# A minibinder against bacterial thioredoxin 1

A leucine lies in the middle of this site, on a helix just beyond the paired cysteines of the target, bacterial thioredoxin 1. The binder is a 64-residue helical miniprotein. Every structure and outcome here is computed, and none is measured.

Target sequence: MEEWKPDQLKQSLDNGDKVFLKLWKRGCGICKLSNSATDRMEKNNTHGLTFAKINVDDHPEMLDLAGTGSLPLFFVFADKEKKGMYTGFKGLEKLQEFVDESLS

Starting binder: SDFLEMYENDDDDDDDDPAFNAAFKRFIRDFKRMMEANGITENPEEQFLAAFEVFEARFRAAQA

Predicted structure:
């Protein structure tokens, strides 16, 4: 999945894209494990989502979306709105369930 | 366990630590052997992620 800056997220939402966003930081082992799951979800992309990640070490203002510093964080956006937020990584199946529920 | 195969081939990160990657591959093999020997059938991915947190904490403590 592609690494974005905050402006790229804004542009994508302005374009009407559905976005799956991961927030991550350096030295986060669970963030690294989640890459395998999110890469597979992107390959299988059941909802036509745009997949992106933003590094919060470089863009700490992104944490304002959640009010928590616990990483990784996952968001689903559609219709320019945040449809859901998911804290931490608990396996691919649960993360896919979150995406499905956010867009149902 | 299909999920272990997914994690075994993860090497695309911008956090490029060969010592960690080698230790992680050993951790995956050890977890797979333990799962097979003990017949872990309930929430195996959840158990793996919990064990990974312990593994990472120990690896990082050994670097200090």
């Amino acid at each position: 999945m592609e690494e974005w800056k905050p402006d790229q997220l804004k542009q994508s939402l302005d374009n009407g894209d559905k976005v799956f966003l991961k927030l991550w930081k350096r030295g986060c082992g669970i963030c690294k494990l989640s890459n395998s799951a999110t890469d597979r979800m992107e390959k299988n992309n059941t909802h036509g989502l745009t997949f992106a990640k933003i590094n919060v070490d470089d863009h700490p203002e992104m944490l304002d979306l959640a009010g928590t510093g616990s990483l990784p964080l996952f968001f689903v956006f559609a219709d320019k709105e945040k449809k859901g937020m998911y804290t931490g990584f608990k396996g691919l199946e649960k993360l896919q369930e979150f995406v499905d529920e956010s867009l149902s | 366990s299909d999920f272990l195969e997914m994690y075994e081939n993860d090497d695309d990160d911008d956090d490029d630590d060969p010592a960690f990657n080698a230790a992680f591959k050993r951790f995956i093999r050890d977890f797979k052997r333990m799962m097979e020997a003990n017949g872990i059938t309930e929430n195996p991915e959840e158990q793996f992620l919990a064990a990974f947190e312990v593994f990472e904490a120990r690896f990082r403590a050994a670097q200090a």

The central leucine, target Leu33, meets binder Tyr7 in helix 1, Phe24 in helix 2 and Phe52 in helix 3. All substitutions are in the binder, and each variant is compared with the parent sequence, the best design so far.

## Asn21Tyr and Glu45Arg

Modeling suggests that with Asn21Tyr and Glu45Arg the binder loses affinity. No reliable pose emerges. Asn21 only grazes target Lys32, but Glu45 hydrogen-bonds to the backbone of target Leu92. Arginine cannot accept a bond from a backbone amide, which may explain the loss.

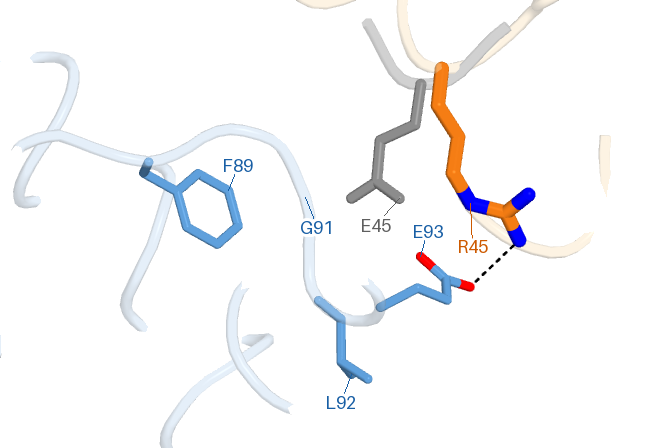
Glu45Arg near target Gly91, Leu92 and Glu93, with the old side chain gray, the new one orange and target residues blue. These views use one predicted model apiece and draw its polar contacts as dashes; the text goes by what most predictions agree on, which may be fewer bonds.

## Asp10Ala and Phe48Lys

The binder with Asp10Ala and Phe48Lys should bind less avidly than the parent sequence. Its placement is uncertain. Alanine cannot keep the hydrogen bond from loop residue Asp10 to target Ser36, and lysine brings charge near the hydrophobic target Leu33. Either could be responsible.

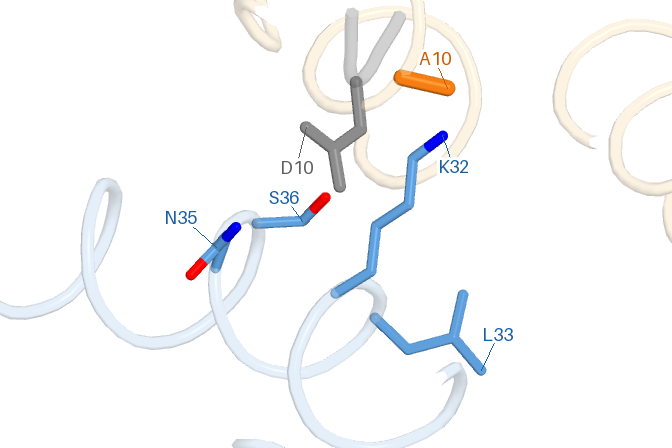
Asp10Ala, laid onto the earlier pose, near target Leu33 and Ser36.

## Asp13Ser and Leu49Glu

Asp13Ser with Leu49Glu is predicted to bind far worse, with no dependable pose. Asp13 has no lasting contact, whereas Leu49 rests on target Phe89 and Lys90. A carboxylate against that aromatic ring is the likelier problem.

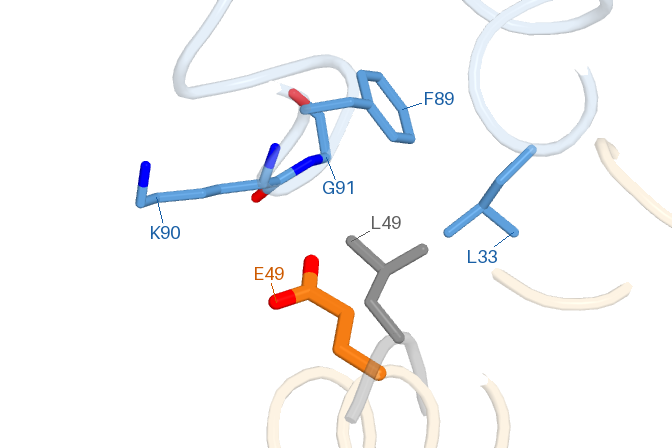
Leu49Glu beside target Phe89 and Lys90.

## Leu49Val and Glu53Arg

The Leu49Val, Glu53Arg mutant should bind much more avidly. Val49 keeps target Phe89 and Lys90 and adds Leu33, while Arg53 lies on target Ile30 as glutamate did. Binder Phe48 now packs against target Leu33, and binder Glu45 adds a backbone hydrogen bond to target Glu93. The smaller valine may let helix 3 seat more closely, though neither substitution is isolated. This variant becomes the parent sequence.

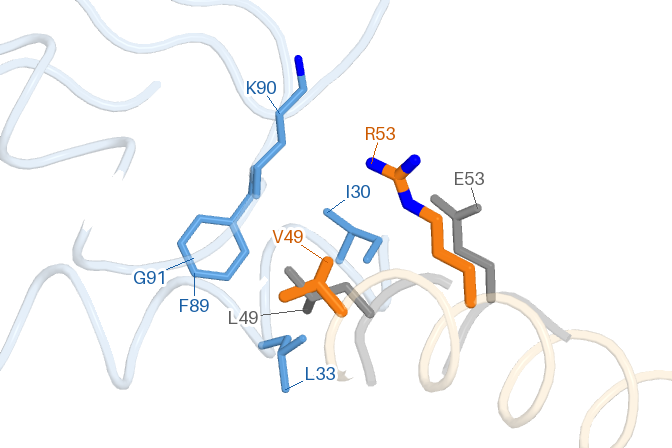
Leu49Val and Glu53Arg with target Ile30, Leu33, Phe89 and Lys90.

## Glu46Ser and Glu56Asp

For Glu46Ser with Glu56Asp, the predicted effect on binding is negligible. Ser46 gives up packing on target Lys90, and the shorter Asp56 loses the hydrogen bond to the target Gly29 backbone. Both contacts appear dispensable. The parent sequence stays.

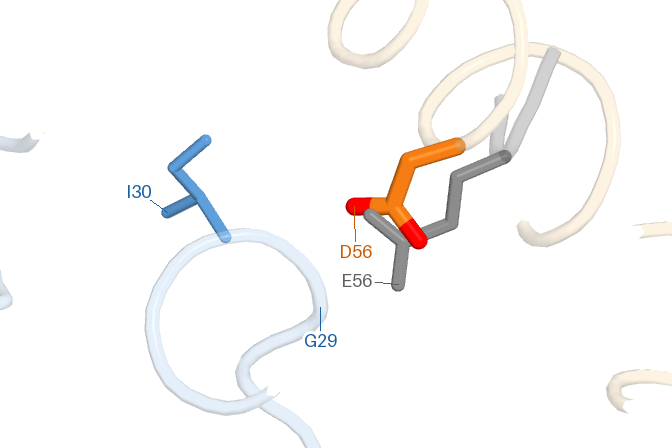
Glu56Asp near target Gly29 and Ile30.

## Met6Phe and Asp14Gln

Met6Phe with Asp14Gln badly hurts predicted binding. Flexible Met6 fits among target Ser36, Ala37, Arg40 and Leu92. Phe6 loses Ala37 and meets Ser36 through a backbone hydrogen bond, so a rigid ring may fit poorly. Gln14 also gives up a faint contact with target Lys32.

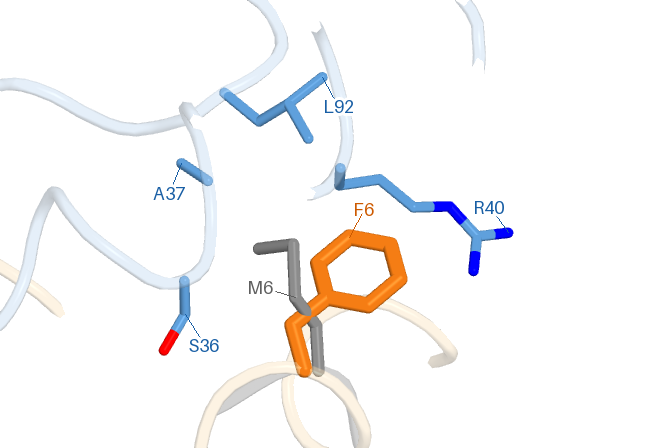
Met6Phe among target Ser36, Ala37, Arg40 and Leu92.

## Glu45Leu and Phe48Ile

With Glu45Leu and Phe48Ile, the modeled binder loses much of its affinity. No pose is trustworthy. Leucine cannot replace the hydrogen bonds from Glu45 to the backbone of target Leu92 and Glu93, and isoleucine may not reach target Leu33 as Phe48 does.

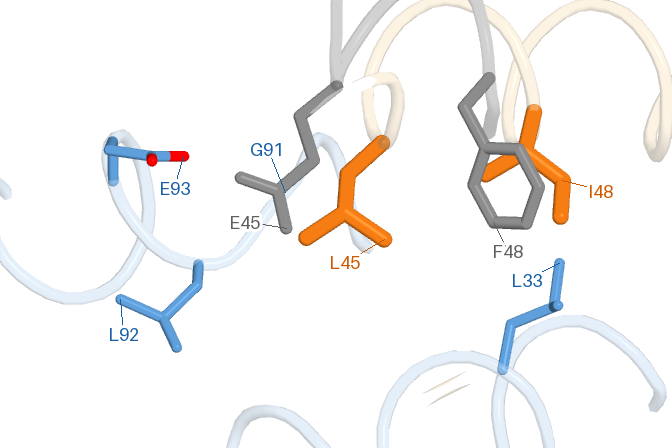
Glu45Leu and Phe48Ile near target Leu33, Leu92 and Glu93.

## Met6Arg and Phe48Asp

A binder carrying Met6Arg and Phe48Asp should bind far less avidly. Its position is unresolved. Both substitutions put charge where nonpolar side chains pack: position 6 faces target Arg40 and Leu92, and position 48 faces target Leu33.

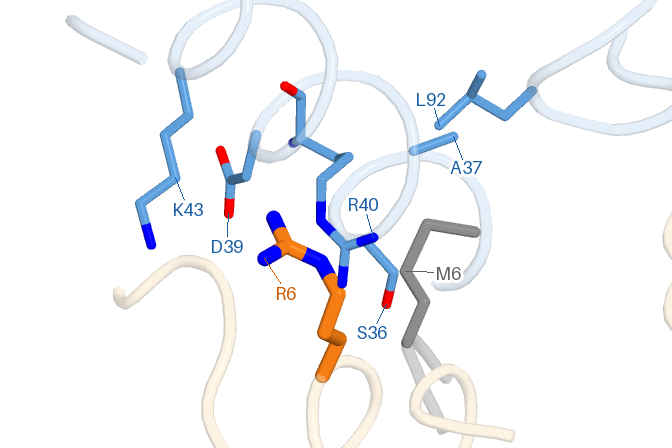
Met6Arg, laid onto the earlier pose, near target Arg40 and Leu92.

## Glu56Asp and Phe59Trp

Glu56Asp with Phe59Trp is predicted to bind better than the parent sequence. Asp56 again loses the hydrogen bond to target Gly29, and neither ring at position 59 steadily touches the target. The contacts do not explain the gain. Both substitutions enter the parent sequence.

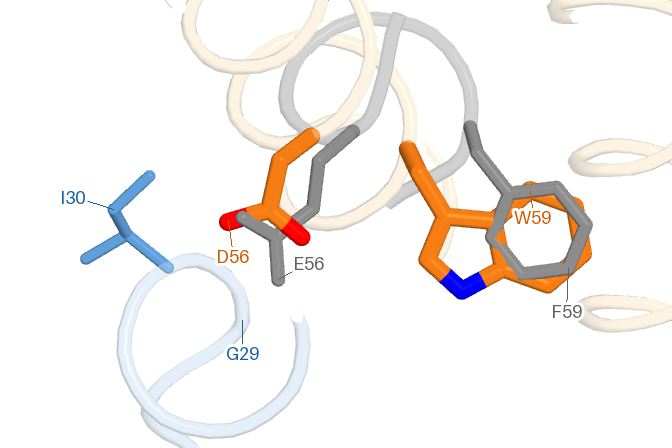
Glu56Asp and Phe59Trp, with target Gly29 and Ile30.

## Phe20Tyr and Phe24Tyr

The Phe20Tyr, Phe24Tyr mutant should bind about as the parent sequence does. Position 20 stays off the target, and Tyr24 keeps the ring contact with target Leu33. The hydroxyls seem tolerated, but neither is carried forward.

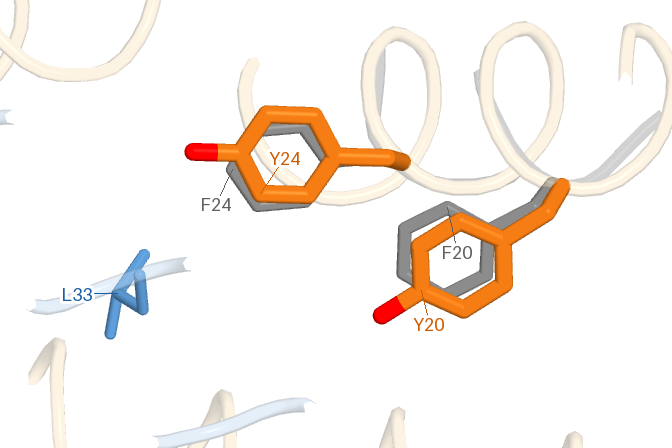
Phe24Tyr and Phe20Tyr, with target Leu33.

## Phe20Tyr and Ala37Glu

Phe20Tyr with Ala37Glu has essentially no predicted effect. Tyr20 merely brushes target Lys32, and binder position 37 has no lasting contact before or after. The parent sequence stands.

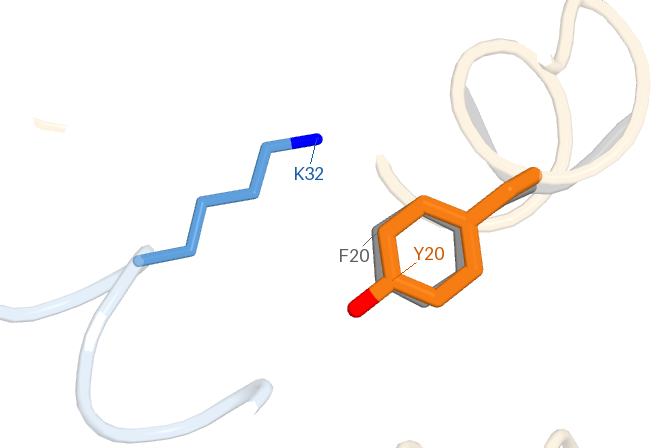
Phe20Tyr near target Lys32.

## Met6Arg and Tyr7Asn

Met6Arg with Tyr7Asn greatly hurts computed binding. Arg6 sits close to the like charge of target Arg40. Asn7 hydrogen-bonds to target Ser36 but abandons the tyrosine's packing on Leu33 and Phe89. Binder Asp10 and Glu45 each lose a hydrogen bond, and a new salt bridge from binder Asp2 to target Arg40 apparently cannot compensate.

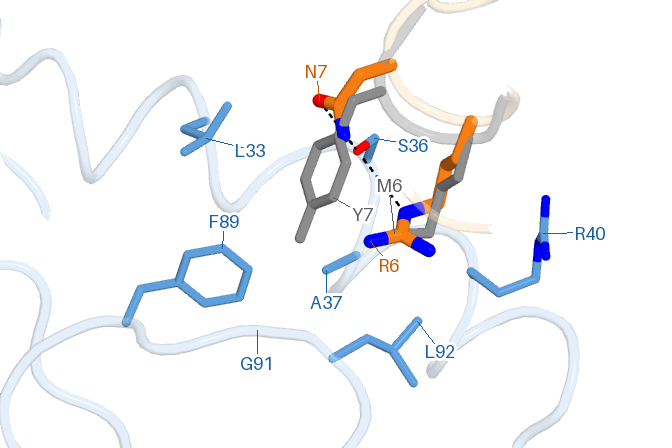
Met6Arg and Tyr7Asn with target Leu33, Ser36, Arg40 and Phe89.

## Asp56Gln and Arg60Ile

Modeling suggests that Asp56Gln with Arg60Ile lowers affinity. Gln56 gains packing on target Gly29, but Ile60 cannot donate the hydrogen bond that arginine makes to the target Gly27 backbone. That missing bond is a plausible cause.

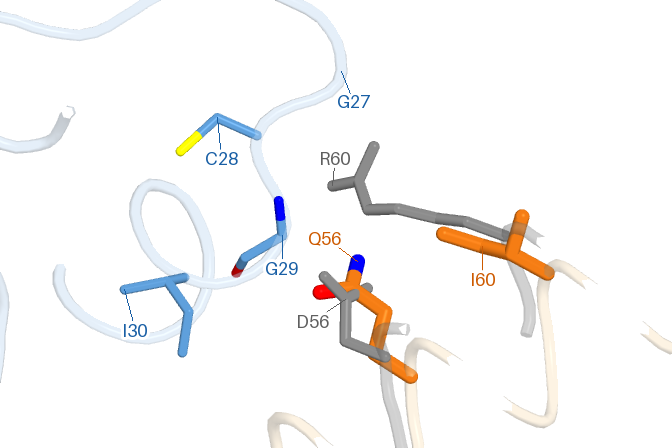
Asp56Gln and Arg60Ile near target Gly27 and Gly29.

## Met6Lys and Tyr7Phe

The binder with Met6Lys and Tyr7Phe should bind much less avidly. It finds no convincing pose. Phenylalanine keeps a ring but drops the hydroxyl, while lysine brings positive charge toward target Arg40. The charge is the stronger suspect, given the Met6Arg variants.

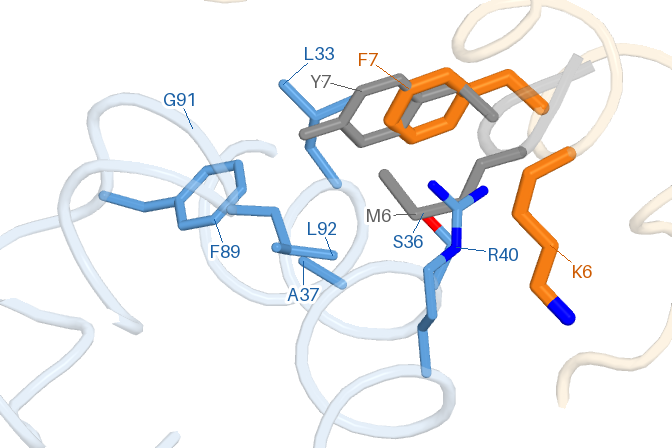
Tyr7Phe and Met6Lys near target Leu33, Arg40 and Phe89.

## Phe55Trp and Arg60Lys

Phe55Trp with Arg60Lys is predicted to bind about equally well. Position 55 stays clear of the target, and Lys60 preserves the hydrogen bond to target Gly27, suggesting that either donor serves. The parent sequence is kept.

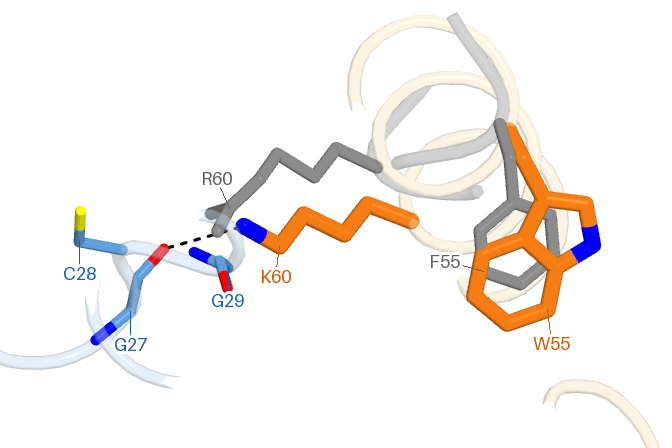
Arg60Lys and Phe55Trp, with target Gly27.

## Asp16Tyr and Phe52Asn

The Asp16Tyr, Phe52Asn mutant should bind far less avidly. Tyr16 trades a salt bridge with target Lys32 for a bond to its backbone and packing on target Trp24, Arg26 and Lys32. Asn52 hydrogen-bonds to the target Ile30 backbone but leaves Leu33. The pose shifts, and binder Tyr7 and Glu45 lose contacts. The new interactions seem a poor exchange for the old.

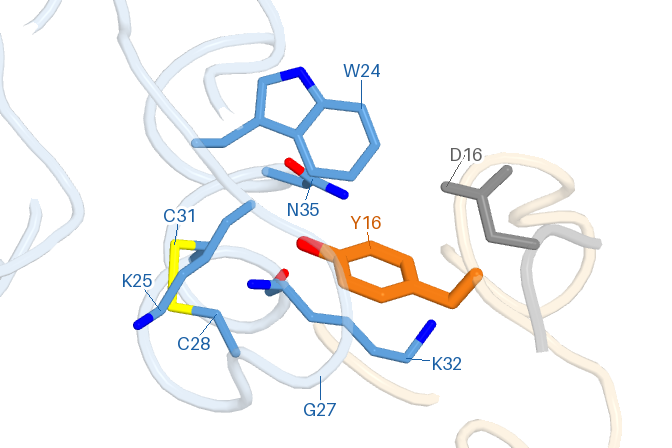
Asp16Tyr near target Trp24 and Lys32, with the old binder laid onto the new pose.

## Met6Leu and Phe52Lys

For Met6Leu with Phe52Lys, the prediction is unfavorable. Leu6 keeps all of methionine's partners. Lys52 still meets target Ile30 and Leu33 but loses Gly29, while binder Phe24 leaves target Leu33 and binder Asp16 loses its salt bridge. This points toward the loss of the ring at position 52, without isolating it.

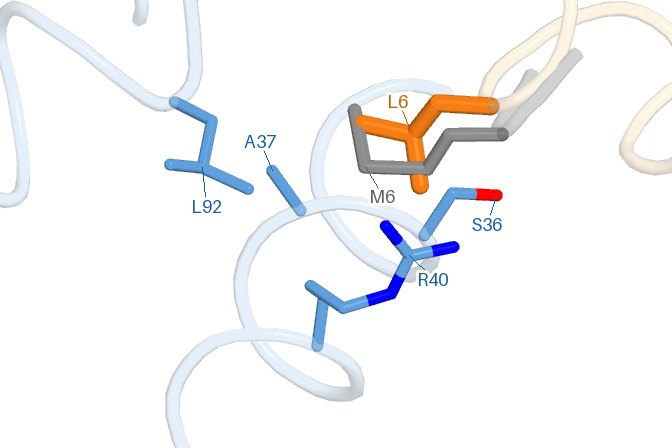
Met6Leu among target Ser36, Ala37, Arg40 and Leu92.

## Tyr7Val and Glu45Lys

Tyr7Val with Glu45Lys severely hurts predicted binding. The binder takes a different pose, in which neither new residue holds the target. Valine is probably too short to span target Leu33 and Phe89, and lysine cannot accept the backbone hydrogen bonds that Glu45 does.

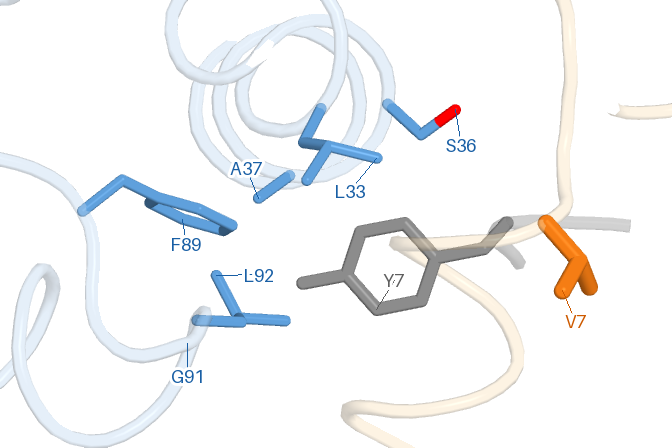
Tyr7Val near target Leu33, Ser36 and Phe89.

## Phe24Tyr and Arg60Lys

With Phe24Tyr and Arg60Lys, the modeled binder retains its affinity. Tyr24 still rests on target Leu33, and Lys60 still bonds to target Gly27, as in their earlier pairings. The parent sequence is unchanged.

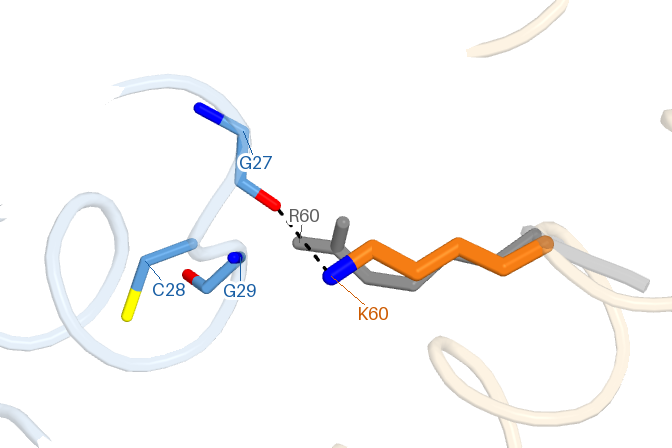
Arg60Lys near target Gly27, Cys28 and Gly29.

## What the target wants

The best design carries Leu49Val, Glu53Arg, Glu56Asp and Phe59Trp. It has a confidently modeled interface and is predicted to bind far better than the starting binder.

Final binder: SDFLEMYENDDDDDDDDPAFNAAFKRFIRDFKRMMEANGITENPEEQFVAAFRVFDARWRAAQA

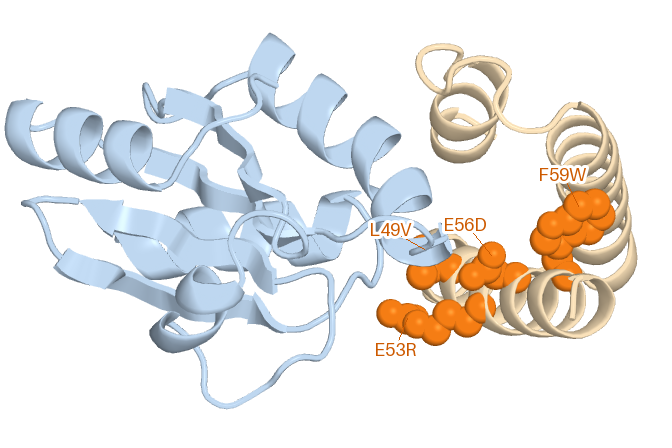
The final complex, with the target pale blue, the binder pale orange and side chains that differ from the start as orange spheres.

Because substitutions come in pairs, the preferences of single positions are inferences. The predictions favor a nonpolar cover over target Ile30, Leu33 and Phe89, with rings at binder positions 7, 24, 48 and 52 and a compact valine at 49. Val49 is favored together with Arg53, which in the final model also hydrogen-bonds to the target Phe89 backbone. Binder position 6 appears to need a flexible, uncharged side chain such as methionine.

Around this core, the models favor an acceptor at binder position 45 for the backbone of target Leu92 and Glu93, and arginine or lysine at 60 for target Gly27. In the binder's loop, Asp10 bonds to target Ser36, and Asp14 and Asp16 pair with target Lys32. Asp56 with Trp59 is also favored, for reasons the contacts leave open.

The predictions argue against positive charge or a rigid ring at binder position 6, small side chains at 7, charged or polar ones at 48, 49 and 52, and loss of the carboxylate at 45.